# Shaping a minibinder against Cystatin-B

The target is Cystatin-B from Acanthomorphata: MANSEMMCGGFGGHKPANEEVQQLCDKVKASVENEKNTTYEVFRAVTYRSQVVAGTNFDIKVHVGGEDHIEIRVFRPLPCHNKEVELTAVDGQKVSSKPILGVPELPQLLLE

The starting binder has 75 residues: SIEKMEMVLKDRFRMVENGEMDEDNFDNALYYIAEGHKALKKKLEEEKPEEVEELERKYEFYKKAMREKFDELQQ

A model of the two together, with the target as the first chain:
Amino acid sequence: MANSEMMCGGFGGHKPANEEVQQLCDKVKASVENEKNTTYEVFRAVTYRSQVVAGTNFDIKVHVGGEDHIEIRVFRPLPCHNKEVELTAVDGQKVSSKPILGVPELPQLLLE
Amino acid sequence: SIEKMEMVLKDRFRMVENGEMDEDNFDNALYYIAEGHKALKKKLEEEKPEEVEELERKYEFYKKAMREKFDELQQ
Repeated sequence: MANSEMMCGGFGGHKPANEEVQQLCDKVKASVENEKNTTYEVFRAVTYRSQVVAGTNFDIKVHVGGEDHIEIRVFRPLPCHNKEVELTAVDGQKVSSKPILGVPELPQLLLE
Repeated sequence: SIEKMEMVLKDRFRMVENGEMDEDNFDNALYYIAEGHKALKKKLEEEKPEEVEELERKYEFYKKAMREKFDELQQ
């Protein structure tokens, strides 16, 4: 049940990270450090997957030093929503209890 | 508003240009855009019918551009 929902997300295949994905990581780095109760000298995106919803979800594999990696999920809102990107999970643990799809339906956003 | 719709259309086209969309994500993008288009058009027809032509031009332009670019990148 819960596991099938994650597979139904339409996340696409893994791709090498690029500059845009690194910028997403940089924007949420402090939030990740707070969740992990640490600081990272190395925080480099390596690969990612994305899912188009009313916005975009990203699953990002991040190198944090040595042979260590973590996985984070970031939501990037649509530009018309005028909101910041949001960290939604770290290593499979949800960061916010708020349901985050982050958006009402696109129609609602366009009509405001 | 048409301005917000254009912002969404431009953002999704940028993602297509950058090769960020597989077929499933492209289909999802078109679906969400179509839902937004339907709602905005209905509102404009009722409240600002003179703006409907501009909405249709922008929507059709970006929908065609997205399809053409996506198809181009898939070979």

The site includes the target's V52, V53 and A54 and a largely nonpolar stretch of L78, P79, C80, L106, P107, L110 and L111. Target K15, E20 and R76 supply charges. The binder approaches with two helices and the loop between them.

All structures and binding effects here come from prediction, not from experiment. Each variant is made from the best design so far, the current lead, and compared with it. Replaced residues are always the binder's, and the partners they touch are the target's.

## D11E

Binder D11, in helix 1, rests against target P79. Lengthening it to glutamate is predicted to be harmless, with no clear gain, so the lead stays. E11 keeps the same contact, while elsewhere binder E20 picks up a salt bridge with target R76.

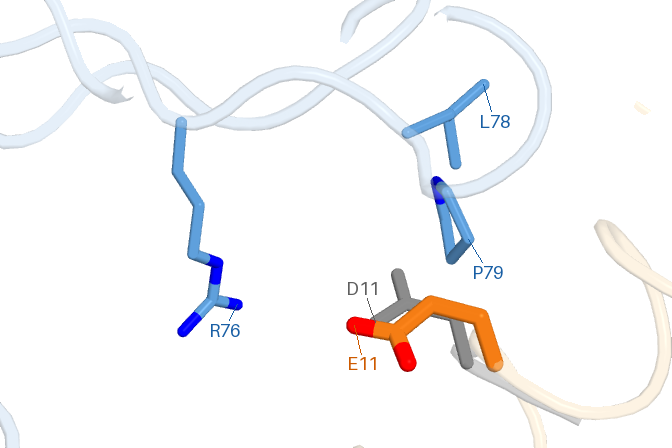
D11E near target R76, L78 and P79, with the old side chain gray, the new one orange and target residues blue. Dashes in these pictures mark polar contacts in a single prediction; only those that persist from model to model count as bonds in the text.

## R12D, E20Q and D22K

R12 hydrogen-bonds to target T56 and the backbone of V53 and G55, but lies near the like-charged R76. In the binder's loop, E20 bonds through its backbone to target K15 and sits near the target's own E20, while D22 grazes G12 and G13.

Predicted affinity is lower, and no reliable pose emerges. Losing arginine's hydrogen bonds may contribute, though the replacements cannot be separated.

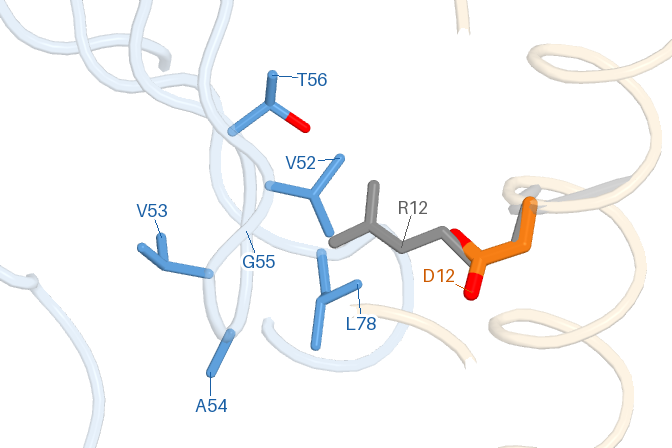
R12D, overlaid on the earlier pose, near target V53, G55 and T56.

## R12F, E20I and E35F

The same R12 and E20 become hydrophobic, as does E35, which skims target P107. The modelled interaction gets weaker, and the binder's placement is uncertain. Phenylalanine cannot make arginine's side-chain hydrogen bonds, but any of the three could be responsible.

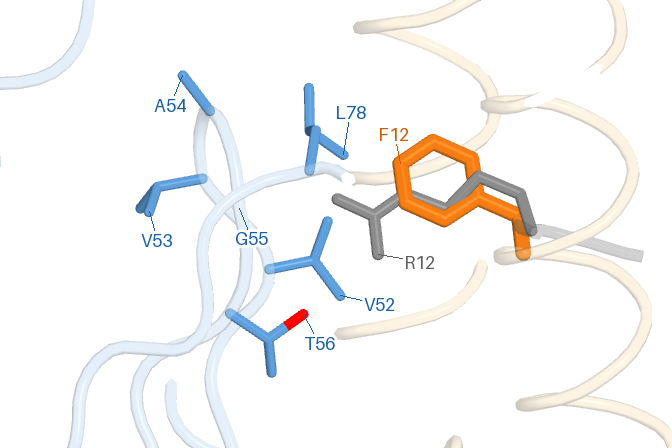
R12F beside target V52, V53, T56 and L78.

## E20D

Binder E20, with its backbone bond to target K15, is shortened on its own. Predicted affinity is about the same, and the replacement is not kept. D20 forms a salt bridge with K15 and a hydrogen bond to target Y48, so added polar contacts need not bring a gain.

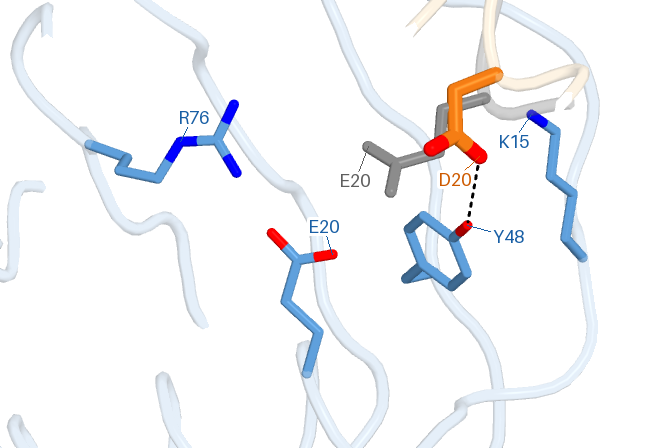
E20D among target K15, E20, Y48 and R76.

## Y32D

Y32, in helix 2, lies against target V53 and A54. Aspartate here is predicted to be harmful, leaving no dependable pose. A short, charged side chain probably covers this nonpolar patch poorly and is costly to bury.

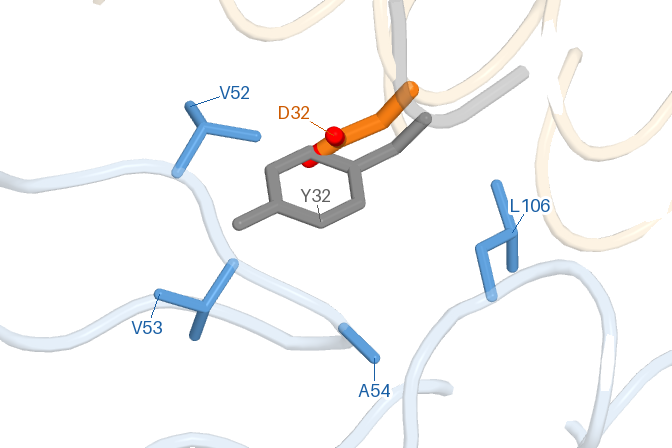
Y32D facing target V52, V53, A54 and L106.

## V8A, E20D and E35R

V8 nestles among target L78, C80 and L106, E20 bonds to K15, and E35 brushes P107. The modelled interaction weakens, with no settled arrangement. Since E20D alone is tolerated, suspicion falls on alanine's reduced packing or the charge reversal at 35.

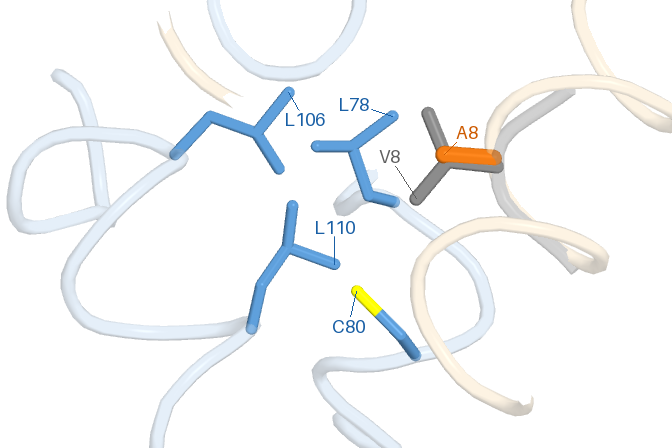
V8A, overlaid on the earlier pose, near target L78, C80 and L106.

## Y32I

The tyrosine against target V53 and A54 now becomes isoleucine. Predicted affinity is higher, and this variant becomes the current lead.

I32 contacts target V52, V53 and L106, although binder R12 and N28 lose their hydrogen bonds to the backbone of V53 and V52, respectively. A branched hydrocarbon probably fits these aliphatic neighbours better than either a broad ring or a carboxylate.

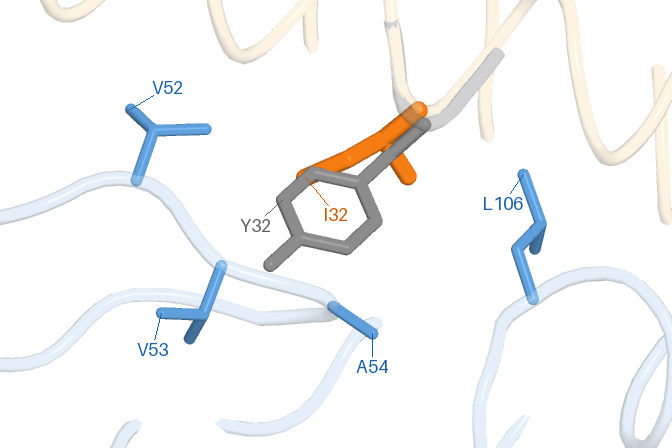
Y32I with target V52, V53, A54 and L106.

## S1G, D11E and I32Y

S1 shares a backbone hydrogen bond with target L110, D11 touches P79, and I32 sits against V52, V53 and L106. Predicted affinity is far lower, and the pose is unresolved. Restoring tyrosine presumably undoes the previous gain, and glycine may loosen the binder's N-terminus.

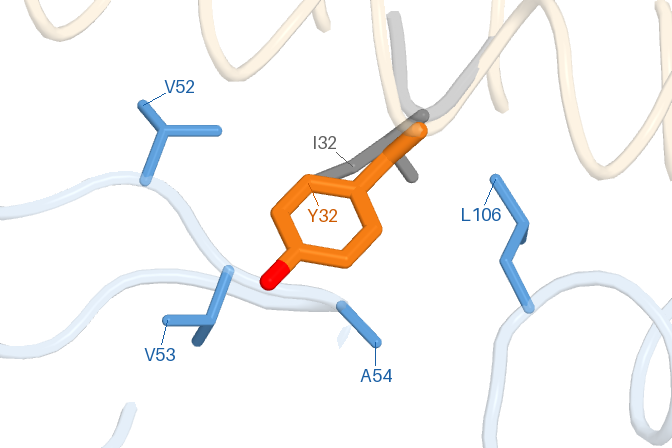
I32Y next to target V52, V53, A54 and L106.

## K4N, E35I and G36I

In the current lead, K4 touches target C80, bonds to the L109 backbone and pairs with E112. E35 skims P107, and G36 lies just within reach of L106, P107 and L110.

The combination is predicted to be very harmful, and no trustworthy complex results. Asparagine cannot keep the salt bridge, and isoleucine may crowd the space that glycine leaves.

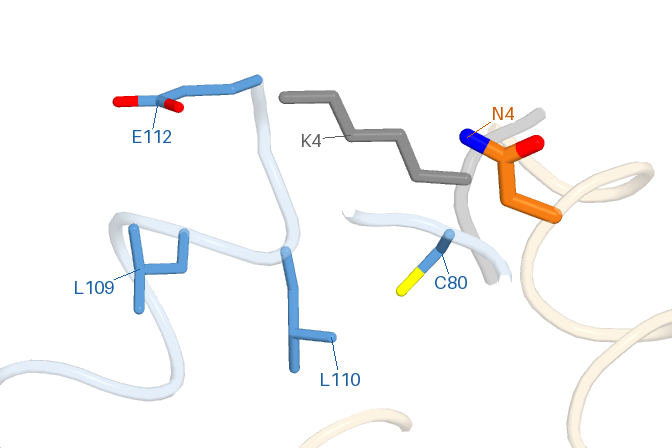
K4N near target C80, L109, L110 and E112.

## I33V and L40I

Both residues are marginal to the interface, I33 near target L106 and L40 near L110 and L111. The modelled interaction gets weaker, and the docking is uncertain. Such light contacts do not explain the loss.

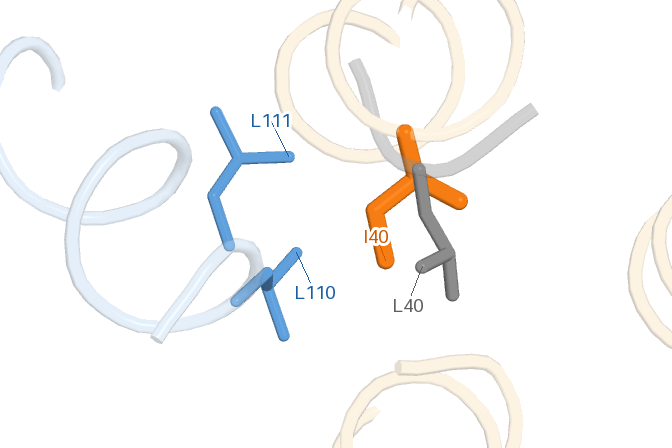
L40I beside target L110 and L111.

## S1D, M5L and I32S

S1 and M5 both engage target L110, while I32 covers V52, V53 and L106. Predicted affinity drops sharply, with no credible pose. Small, polar serine probably leaves the nonpolar patch uncovered, echoing Y32D, though the other replacements may share the blame.

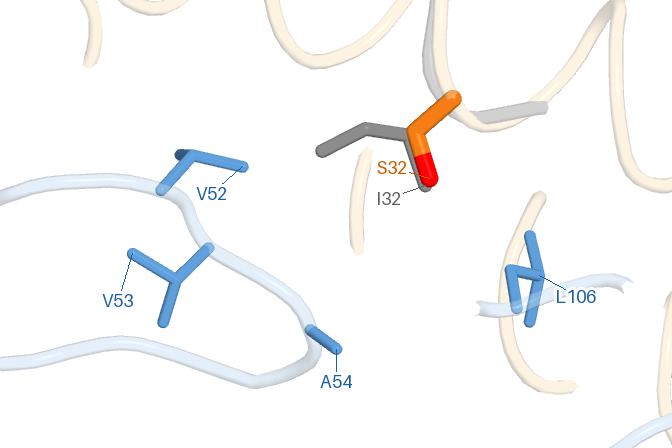
I32S facing target V52, V53, A54 and L106.

## R12Y, E20T and K43R

R12 bonds to target T56 and the G55 backbone, still close to R76. Binder E20 bonds to K15 near target E20, and K43 lies against L111 and bonds to its backbone. Together the replacements are predicted to be helpful, and all three enter the lead.

The binder shifts. Y12 packs against target V52 and L78 and bonds to the V53 backbone, T20 keeps the K15 bond, and R43 has no persistent partner. Binder D11 gains target C80 and M15 gains V52, while S1 and M5 let go of L110, and K4 of C80.

Relief of like-charge repulsion at 12 and 20 may help, but the earlier variants at these positions remove it too and fare worse. Tyrosine's pairing of a ring with a hydroxyl could be the difference, though no variant isolates it.

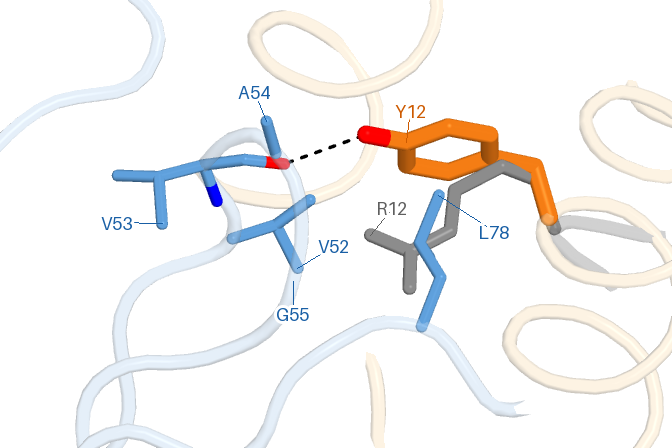
R12Y, with the old binder overlaid on the new pose, near target V52, V53 and L78.

## M15L and D24E

M15 now touches target V52, whereas D24 has no lasting target contact. The modelled interaction gets much weaker, and the placement becomes unreliable. Leucine may lack methionine's reach, but an effect of E24 cannot be excluded.

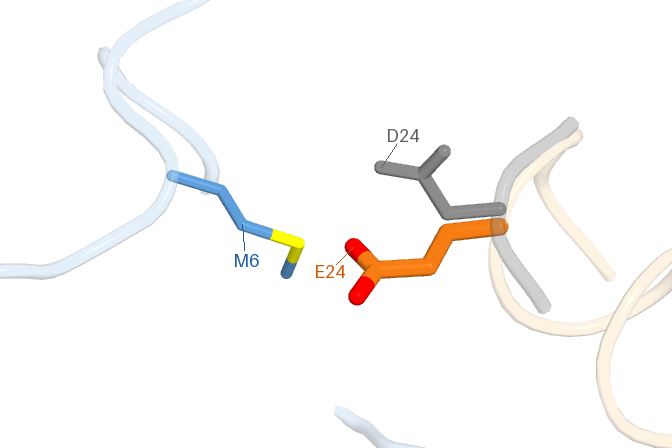
D24E, overlaid on the earlier pose, with target M6.

## N28Y

N28, in helix 2, rests on target V52. Tyrosine is predicted to be very harmful, and no convincing pose is found. The ring is probably too large for this spot.

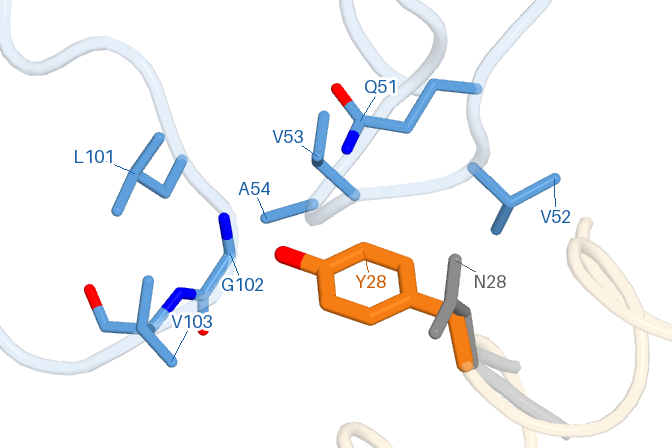
N28Y, overlaid on the earlier pose, near target Q51, V52, V53 and V103.

## N25W

N25 hydrogen-bonds to the backbone of target S50 and V52 and packs against Q51 and V52. With tryptophan, predicted affinity is much lower and the pose is ill-defined. A bulky indole is unlikely to reproduce the small amide's bonds to the strand.

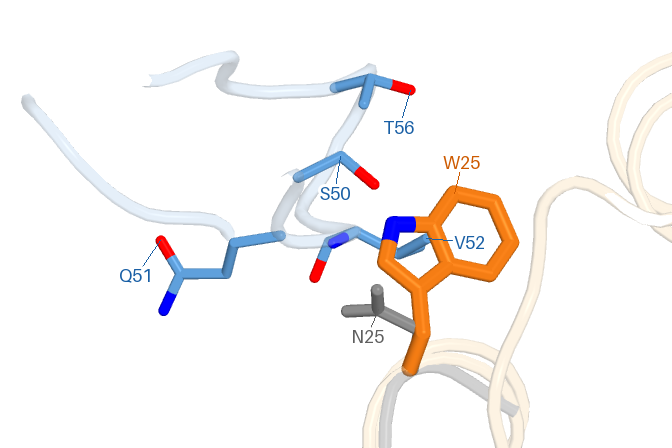
N25W, overlaid on the earlier pose, beside target S50, Q51 and V52.

## D11V and N25I

D11 touches target P79 and C80 and bonds to the C80 backbone, while N25 holds the backbone of S50 and V52. The modelled interaction weakens greatly, without a dependable placement. Neither new side chain can hydrogen-bond, which plausibly leaves target backbone groups unsatisfied.

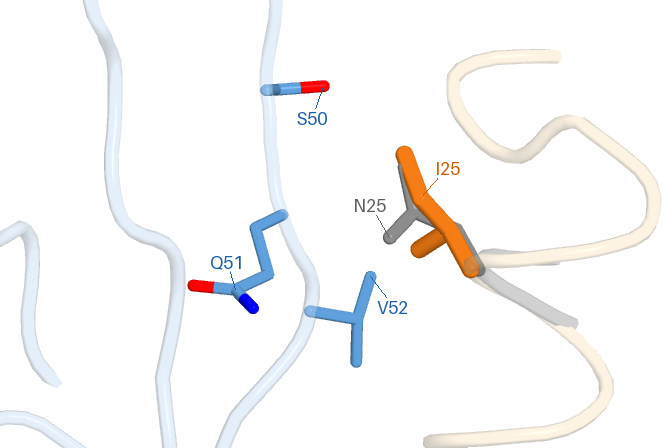
N25I, overlaid on the earlier pose, beside target S50, Q51 and V52.

## N28M

The asparagine resting on target V52 becomes methionine. Predicted affinity falls steeply, and the binder has no clear position. As even this flexible chain fares poorly, the site seems to prefer something short and polar.

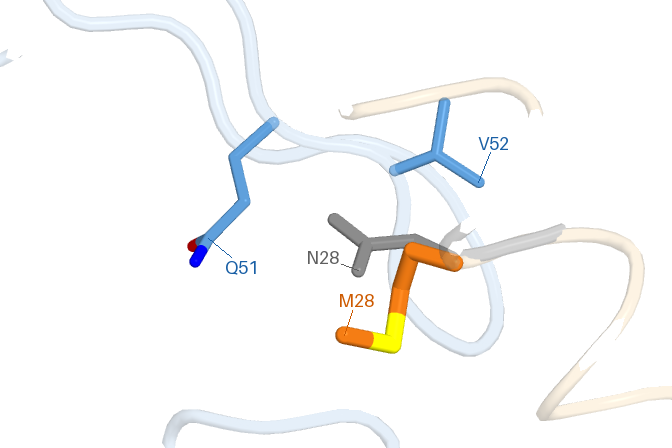
N28M, overlaid on the earlier pose, near target Q51 and V52.

## D11E and Y31M

D11 lies against target P79 and C80, with a bond to the C80 backbone, and Y31 touches V103. The modelled interaction gets stronger, and both replacements are carried forward.

The pose shifts again. E11 keeps P79 and forms a salt bridge with target R76, while M31 has no stable partner. Binder S1 and M5 regain L110, and K4 regains C80, though M15 leaves V52.

D11E is neutral in the starting design, where it makes no such bridge. Its value may depend on the new surroundings, including the absence of R12, or the gain may come from Y31M.

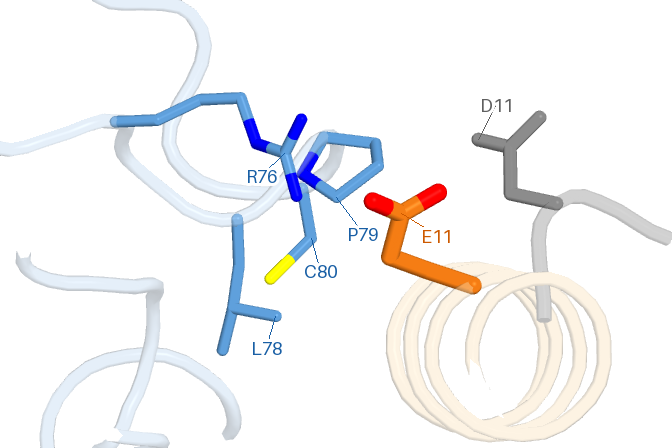
D11E near target R76, L78, P79 and C80.

## The final design

The best design overall is: SIEKMEMVLKEYFRMVENGTMDEDNFDNALMIIAEGHKALKKRLEEEKPEEVEELERKYEFYKKAMREKFDELQQ

It carries D11E, R12Y, E20T, Y31M, Y32I and K43R. Its predicted affinity is far higher than that of the start, and its interface is modelled with confidence.

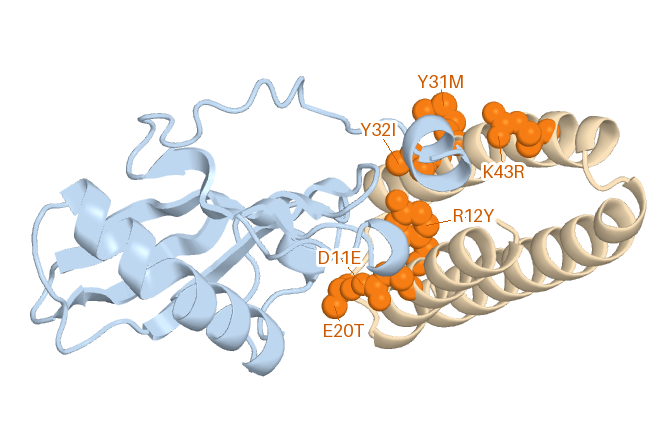
The final complex, with the target pale blue, the binder pale orange and side chains that differ from the start as orange spheres.

## What this target wants

The predictions favor close packing around target V52, V53, L78 and L106. Isoleucine at binder position 32 is the best-supported choice, ahead of tyrosine and aspartate. V8 and Y12 extend this packing, with Y12 also bonding to the target backbone. Binder K4, M5 and M7 cover target P79, C80 and L110, and E35, A39 and R43 meet P107 and L111.

They also favor small amides at binder 25 and 28, both bonded to the target backbone in the final model. Glutamate at 11 complements target R76, and neutral threonine at 20 avoids a like charge beside target E20, although both arrive with other replacements.

The changes to avoid, according to the predictions, are larger or hydrophobic side chains at 25 and 28 and small polar ones at 32. Altering binder positions 1, 4, 5 or 8 also looks risky, though that evidence comes only from combined replacements.